# A minibinder for a Burkholderiaceae helix-turn-helix protein

The target is a helix-turn-helix domain-containing protein from Burkholderiaceae.

Target sequence: MVQEKPFAYVLRRLRETKGRWPDASAGSGVPVSTVRKIAQGQIANPRNDTVEALADYFHRLDEFTASNGRREEQVAA

Starting binder sequence: SKMEAYGAMHLGMANVLKKAEKGKFKEGERMFRNGFKSVVQRLNIKESEVKNLFSQILKKVPEKYKKKVAKFFKDLEKVYKELKAAAAQ

Modelled complex:
């Protein structure tokens, strides 16, 4: 099975987080105008460093949430 | 969710510090402030939760930048109060 390509991954995650693009901008270091344009399909070939920064942001965000989510579930039980 | 927003702010500070190493601390502050304002306006975050978040992030800030970041966070607490006051009117 072919793994999701980095740009496709970033597009999916940005579209899932509409309304939180300032968060992604702050967390990735990518200007919010660039984040918005990518999510809206206005940049067909974004720079590799831009795609990497956003992908890294989403991966690290998931790590943070999974780690803290497990603690919350254990405490709530 | 609040947890995702807190994660975004932790990661945001990492990028402020990266920009600071390149002499771009003010640019990093601007981007962090924009993300912070979005979080506060989008979610119902209590002042105590903001203070706790900033305390947790500050623990991870290298000593070299702690004073500068602490001062910046004090400015953001004022921004938080301004946003809440505006929402109450």
């Amino acid at each position: 099975m072919v793994q999701e390509k980095p740009f496709a991954y970033v597009l999916r995650r940005l579209r899932e987080t509409k309304g939180r693009w300032p968060d992604a901008s702050a967390g990735s270091g990518v200007p919010v105008s660039t984040v918005r344009k990518i999510a809206q399909g206005q940049i067909a070939n974004p720079r590799n460093d831009t795609v990497e920064a956003l992908a890294d942001y989403f991966h690290r965000l998931d790590e943070f949430t999974a780690s803290n989510g497990r603690r919350e579930e254990q405490v709530a039980a | 969710s609040k947890m995702e927003a807190y994660g975004a702010m932790h990661l945001g500070m990492a990028n402020v510090l990266k920009k600071a190493e390149k002499g771009k601390f003010k640019e990093g502050e601007r981007m962090f402030r924009n993300g912070f304002k979005s979080v506060v306006q989008r979610l119902n975050i209590k002042e105590s939760e903001v203070k706790n978040l900033f305390s947790q992030i500050l623990k991870k800030v290298p000593e070299k930048y702690k004073k500068k970041v602490a001062k910046f966070f004090k400015d953001l607490e004022k921004v938080y109060k301004e946003l809440k006051a505006a929402a109450a009117q």

Every structure and binding outcome here is a computational prediction, not a measurement.

## Helix 1 and the target's C-terminal side

The first mutant carries M3G, and its predicted binding is, in a word, worse than that of the starting design. In binder helix 1, M3 lies against target F64, T65, N68 and E72. Glycine has no side chain and keeps no stable contact there. Farther along, binder N15 loses its hydrogen bond to the target's G27 backbone and its contact with S28. The starting design remains the template, the best design so far, on which each new mutation is made.

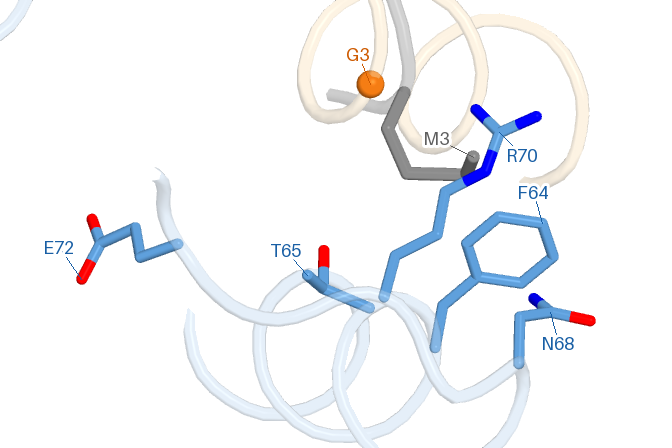
M3G beside target F64, T65, N68 and E72, with the old side chain in gray, the new residue in orange and target residues in blue. Throughout, dashed lines are the polar contacts of just the one model drawn; the text follows the consensus of the predictions, so the two can differ.

Against the template, L11H is predicted to make a far poorer binder. L11, also in helix 1, nestles against target Y57, R60 and L61. Histidine still meets Y57 and R60 but misses L61, and binder Y6 leaves target F64. A flat, polar ring probably suits this largely hydrophobic patch less well than leucine, which stays.

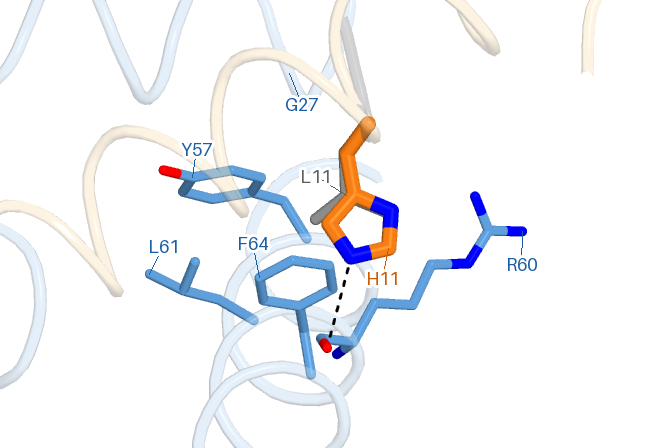
L11H with target Y57, R60, L61 and F64.

## Helix 2 opposite target P22 and D23

The V39I mutant's engagement with the target is predicted to intensify. Valine and isoleucine at this helix 2 position both only graze target D23, so the contacts do not explain the gain. V39I enters the template.

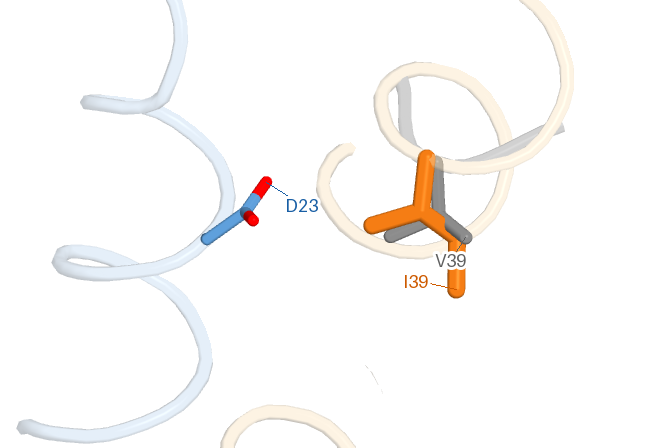
V39I next to target D23.

If G35A is added, binding is expected to improve. G35 in helix 2 only brushes target P22, D23 and A26, whereas alanine rests on P22. Its methyl group may fill a small gap, and alanine generally stabilizes a helix better than glycine. Although binder N15 loses its hydrogen bond to target G27 and its contacts with S28 and G29, the template now carries V39I/G35A.

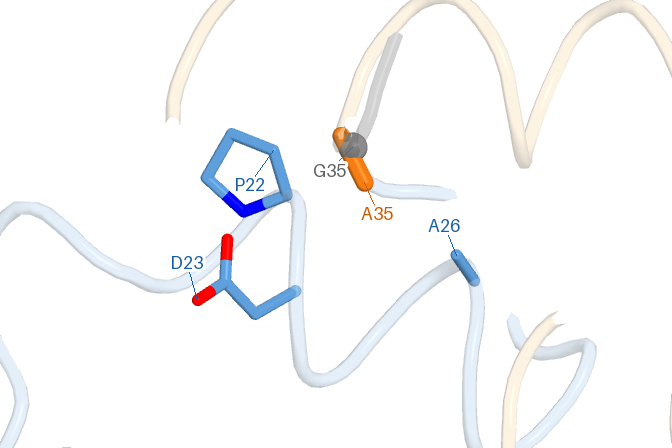
G35A facing target P22, D23 and A26.

## The middle of helix 1

Summed up briefly, the prediction for G12D is far worse. Binder G12 sits just within reach of target A26 and G27. The mutant cannot be placed reliably on the target, so its contacts are unknown. Plausibly, the chains come too close here to admit a charged side chain, and the template keeps glycine.

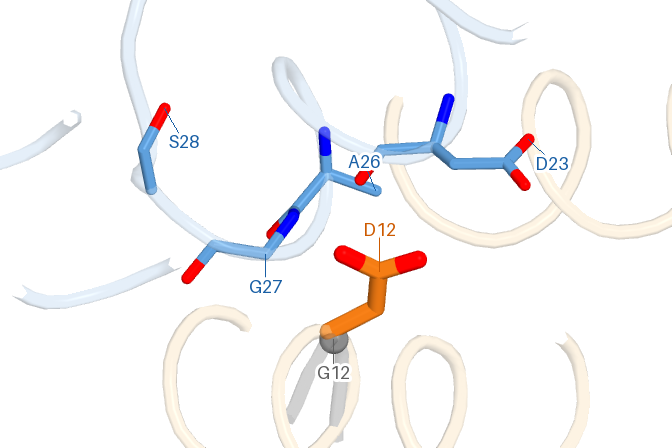
G12D laid onto the template's pose, near target D23, A26, G27 and S28.

Compared with the template, A8I is predicted to leave a much weaker binder. Binder A8 fits against target D23 and Y57, while isoleucine keeps D23 but trades Y57 for L61. Binder K19 gains a hydrogen bond to the target's G29 backbone, yet binder M3, H10 and A35 lose target T65, F64 and P22, respectively. Such scattered changes suggest that the branched side chain shifts the whole binder, and the mutation is dropped.

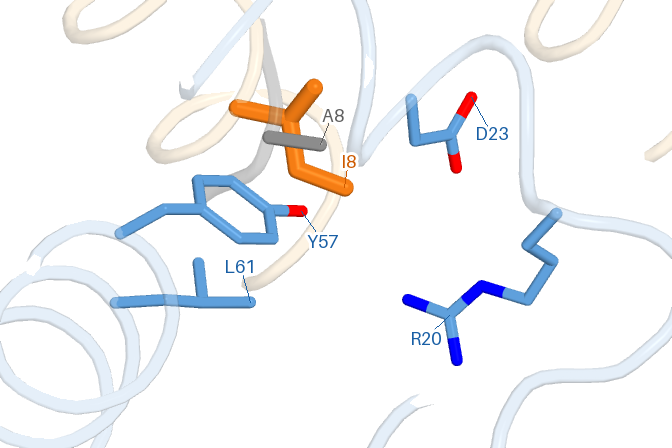
A8I among target R20, D23, Y57 and L61.

## Helix 2 and the target's loops

With M31P, modelled engagement remains about steady. Binder M31 lies on target loop residues G29 and V30. Proline gives these up and only skims target A26, while binder N15 regains its hydrogen bond to the target's G27 backbone. The two changes may offset each other. A tie does not change the template.

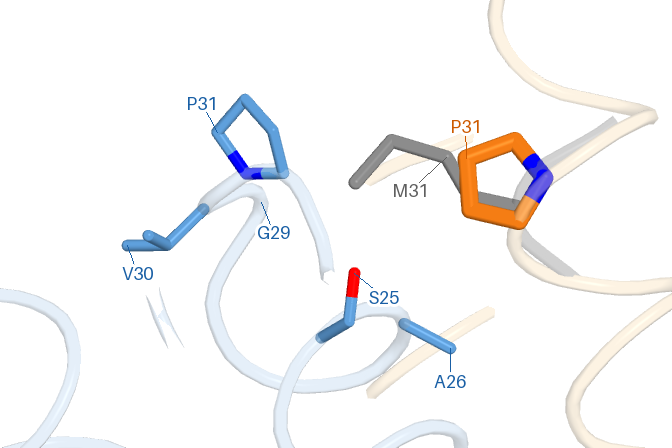
M31P near target A26, G29, V30 and P31.

If N34L is introduced, binding is expected to stay about the same. Binder N34 hardly reaches target P22 and V32, and leucine settles against both. Added hydrophobic contact does not always pay, perhaps here because it lies at the edge of the interface. N34 is retained.

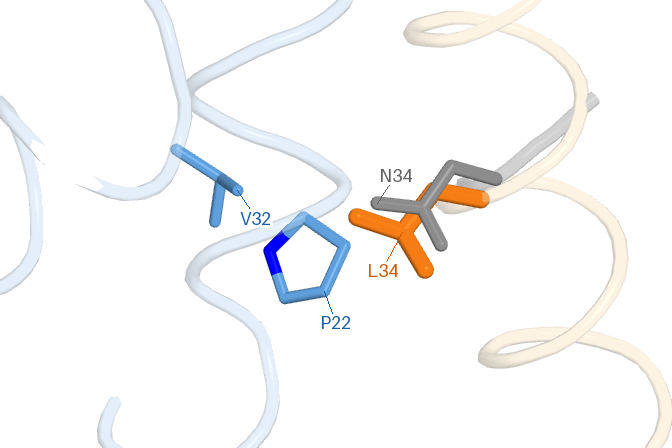
N34L with target P22 and V32.

The short verdict on R42K is far worse predicted binding. Binder R42 lies along target R20 and forms a salt bridge with target D23. Lysine does neither, touching target G19 instead, and the salt bridge from binder E4 to target R20 also disappears. Positive charge alone seems insufficient: arginine's flat guanidinium group can both stack and donate hydrogen bonds in ways that lysine's amine cannot. R42 stays.

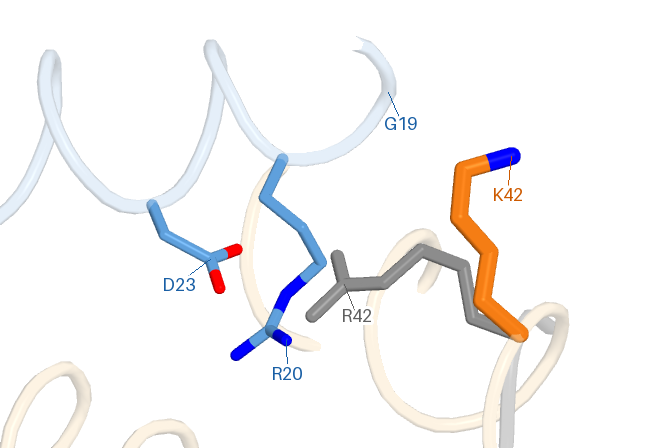
R42K beside target G19, R20 and D23.

## Around target F64 and the A26 to P31 stretch

Relative to the template, H10N is predicted to leave binding essentially unchanged. Histidine and asparagine at this helix 1 position both lean on target F64, and binder M31 picks up target A26. The F64 contact apparently does not require a ring, and the mutation is not carried forward.

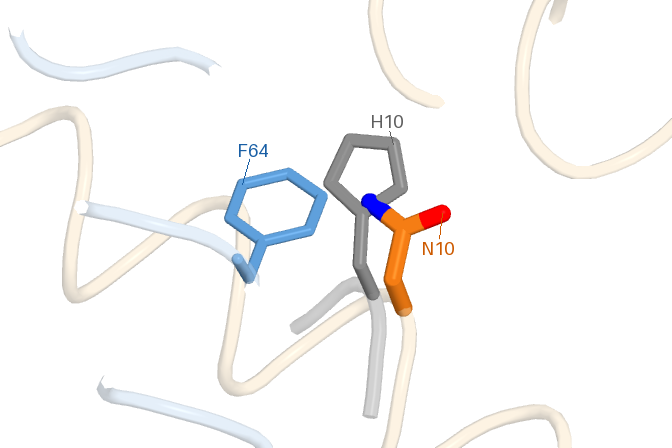
H10N next to target F64.

The F32V mutant's hold on the target is computed to stay roughly level. Either side chain in helix 2 makes only glancing contact with target A26, which may explain the tolerance. Elsewhere, binder N15 gains a hydrogen bond to the target's G27 backbone and binder M31 reaches target A26, while binder A35 loses target P22. The template keeps F32.

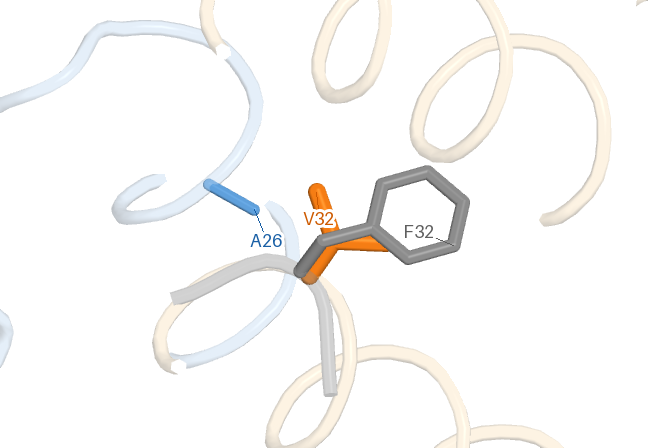
F32V near target A26.

If N15S is made in helix 1, predicted binding hardly moves. In the current template, N15 hydrogen-bonds to the backbone of target A26. Serine bonds to the backbones of both A26 and G27, and binder E4 gains contact with target T65. Either small polar side chain seems able to serve this stretch of backbone, and N15 remains.

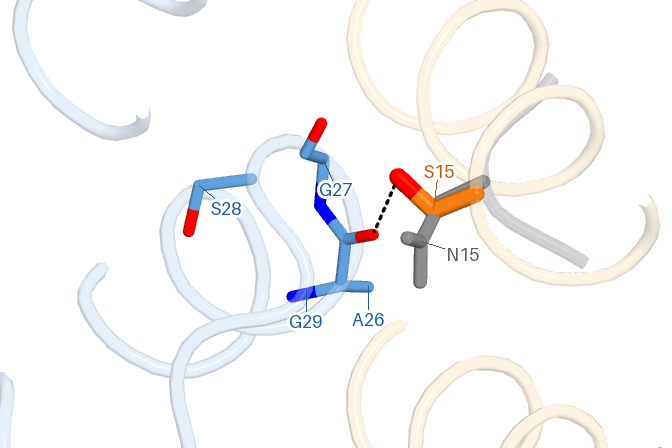
N15S with target A26, G27, S28 and G29.

In a word, the prediction for M31F is neutral. Phenylalanine in helix 2 keeps methionine's contact with target G29 and exchanges V30 for P31. Binder E4 also meets target T65, and binder N15 bonds to the target's G27 backbone. With methionine, proline and phenylalanine faring alike, binder position 31 looks permissive. The template is unchanged.

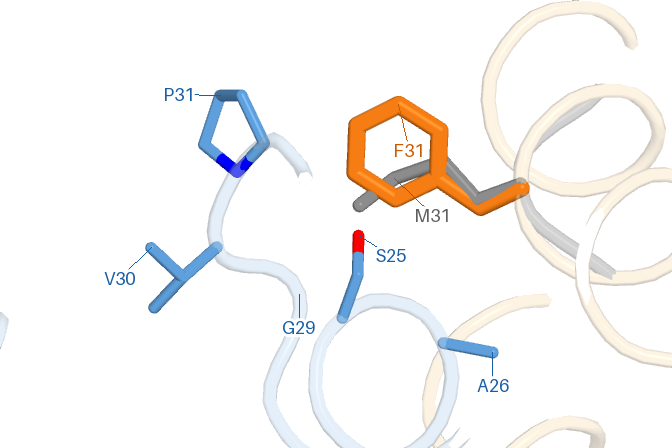
M31F beside target A26, G29, V30 and P31.

## Around target R20, D23 and Y57

Set against the template, A35Y is predicted to give a far poorer binder. Where binder A35 rests only on target P22, tyrosine covers P22, D23 and A26 and hydrogen-bonds to D23. Binder L11 and N15 also gain contacts with target G27. However, binder A8, S38 and I39 come away from target Y57, P22 and D23, respectively. The large ring probably makes its own contacts by prying its neighbors loose, and it is not kept.

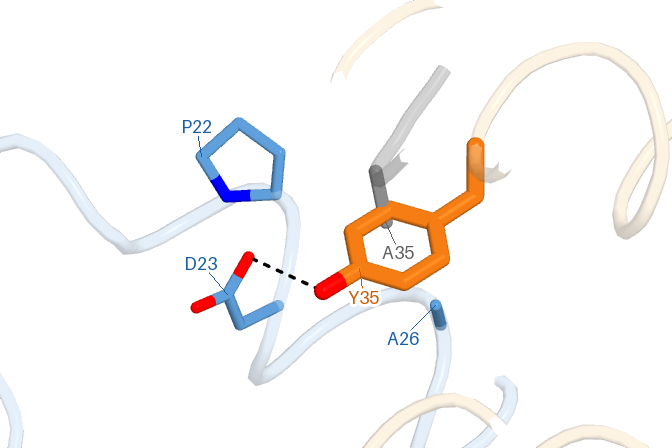
A35Y facing target P22, D23 and A26.

The R42Y mutant's engagement is predicted to fade sharply. Tyrosine preserves the contact with target R20 but, being uncharged, cannot replace the salt bridge to D23. Binder E4 loses its own bridge to target R20 and binder A8 leaves target Y57, though binder M31 gains target A26. Contact with R20 alone appears inadequate, so arginine stays.

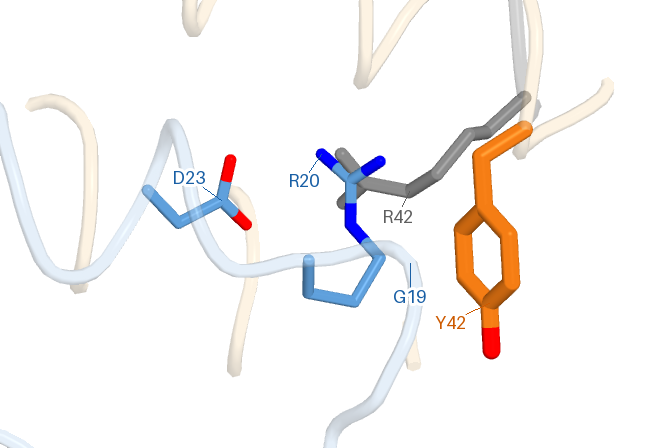
R42Y with target G19, R20 and D23.

If A8S goes into the binder, binding is expected to remain much as it was. Serine still sits against target D23 and replaces alanine's packing against target Y57 with a hydrogen bond. Taken with A8I, this suggests that small size matters more than polarity here. The template retains A8.

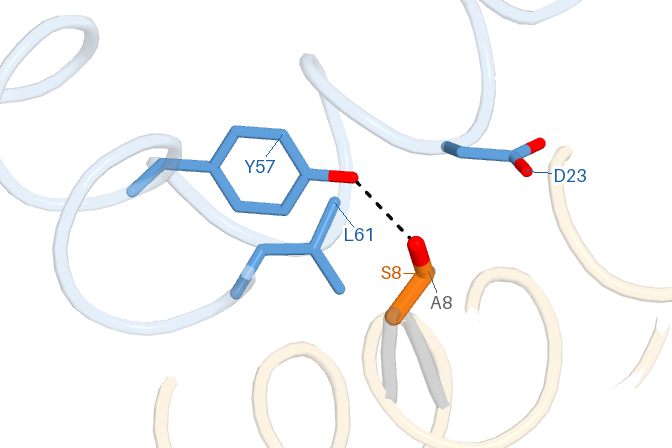
A8S among target D23, Y57 and L61.

One word covers the prediction for A35L: worse. Leucine exchanges alanine's contact with target P22 for D23 and A26. Binder E4 gains target T65 and binder M31 gains target A26, but, as with tyrosine, binder A8 and I39 lose target Y57 and D23. The site seems to have room for a methyl group and little more, and alanine is kept.

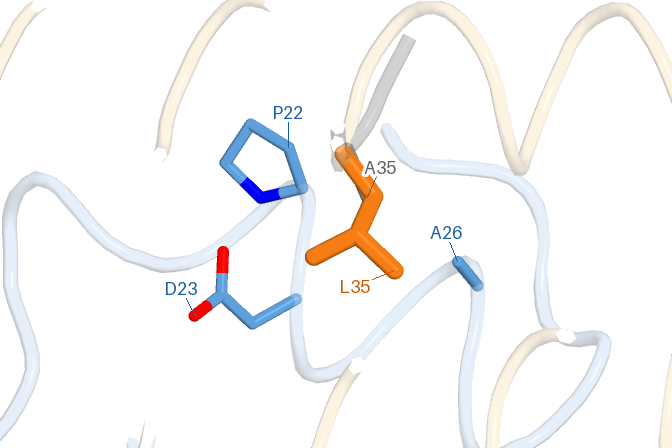
A35L opposite target P22, D23 and A26.

Next to the template, R42N is predicted to be a far weaker binder. The short, neutral asparagine only brushes target G19 and R20 and forms no salt bridge with D23. Binder S38 gains a hydrogen bond to target R20, but binder E4 loses its bridge to that residue and binder A8 parts from target Y57. Every replacement tried for R42 breaks the E4 bridge, so arginine may help hold target R20 in position. R42N is discarded.

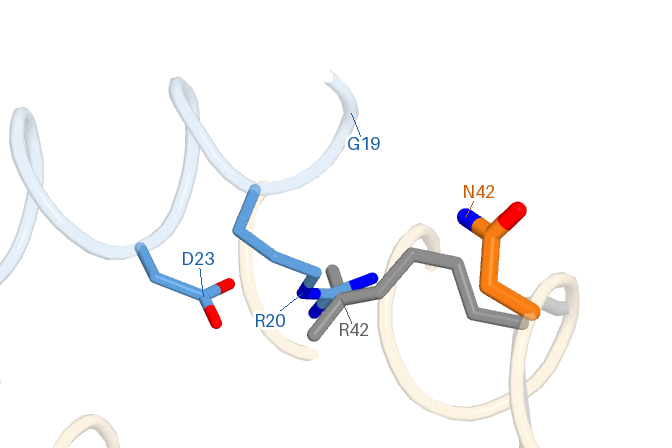
R42N near target G19, R20 and D23.

## The whole interface

The best design carries V39I/G35A. It is predicted to bind far better than the starting design, and its interface is modelled with confidence.

Final binder sequence: SKMEAYGAMHLGMANVLKKAEKGKFKEGERMFRNAFKSIVQRLNIKESEVKNLFSQILKKVPEKYKKKVAKFFKDLEKVYKELKAAAAQ

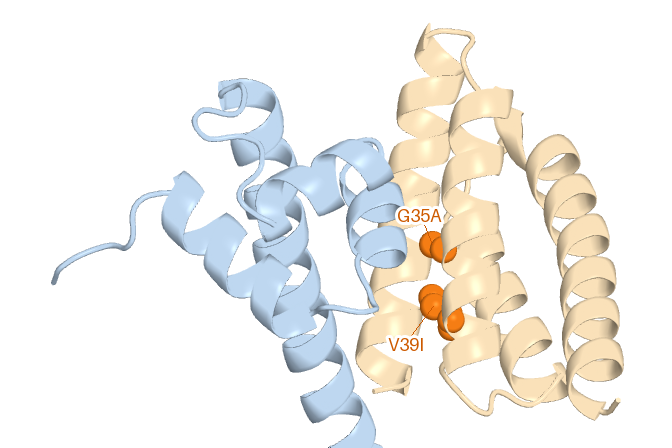
The final complex, with the target in pale blue, the binder in pale orange and the V39I/G35A side chains as orange spheres.

The predictions favor a binder anchored in two regions. One is charged: binder R42 pairs with target D23 and lies along target R20, which in turn pairs with binder E4. Lysine, tyrosine and asparagine are all poor substitutes for that arginine. The other is largely hydrophobic, with binder L11 on target Y57, R60 and L61, and binder M3 on target F64, T65 and N68. Histidine at 11 and glycine at 3 are both disfavored.

Where the chains approach closely, the predictions favor small binder residues: alanine or serine at 8, glycine rather than aspartate at 12, and alanine at 35, where glycine seems too small and leucine and tyrosine too large. Isoleucine is preferred to valine at 39 and rests on target D23 in the final model.

Binder positions 10, 15, 31, 32 and 34 accept the mutations tried without clear gain. The main things to avoid are disturbing the salt bridges, weakening the hydrophobic anchor, and adding bulk at 8, 12 or 35, even when a larger side chain makes new contacts of its own.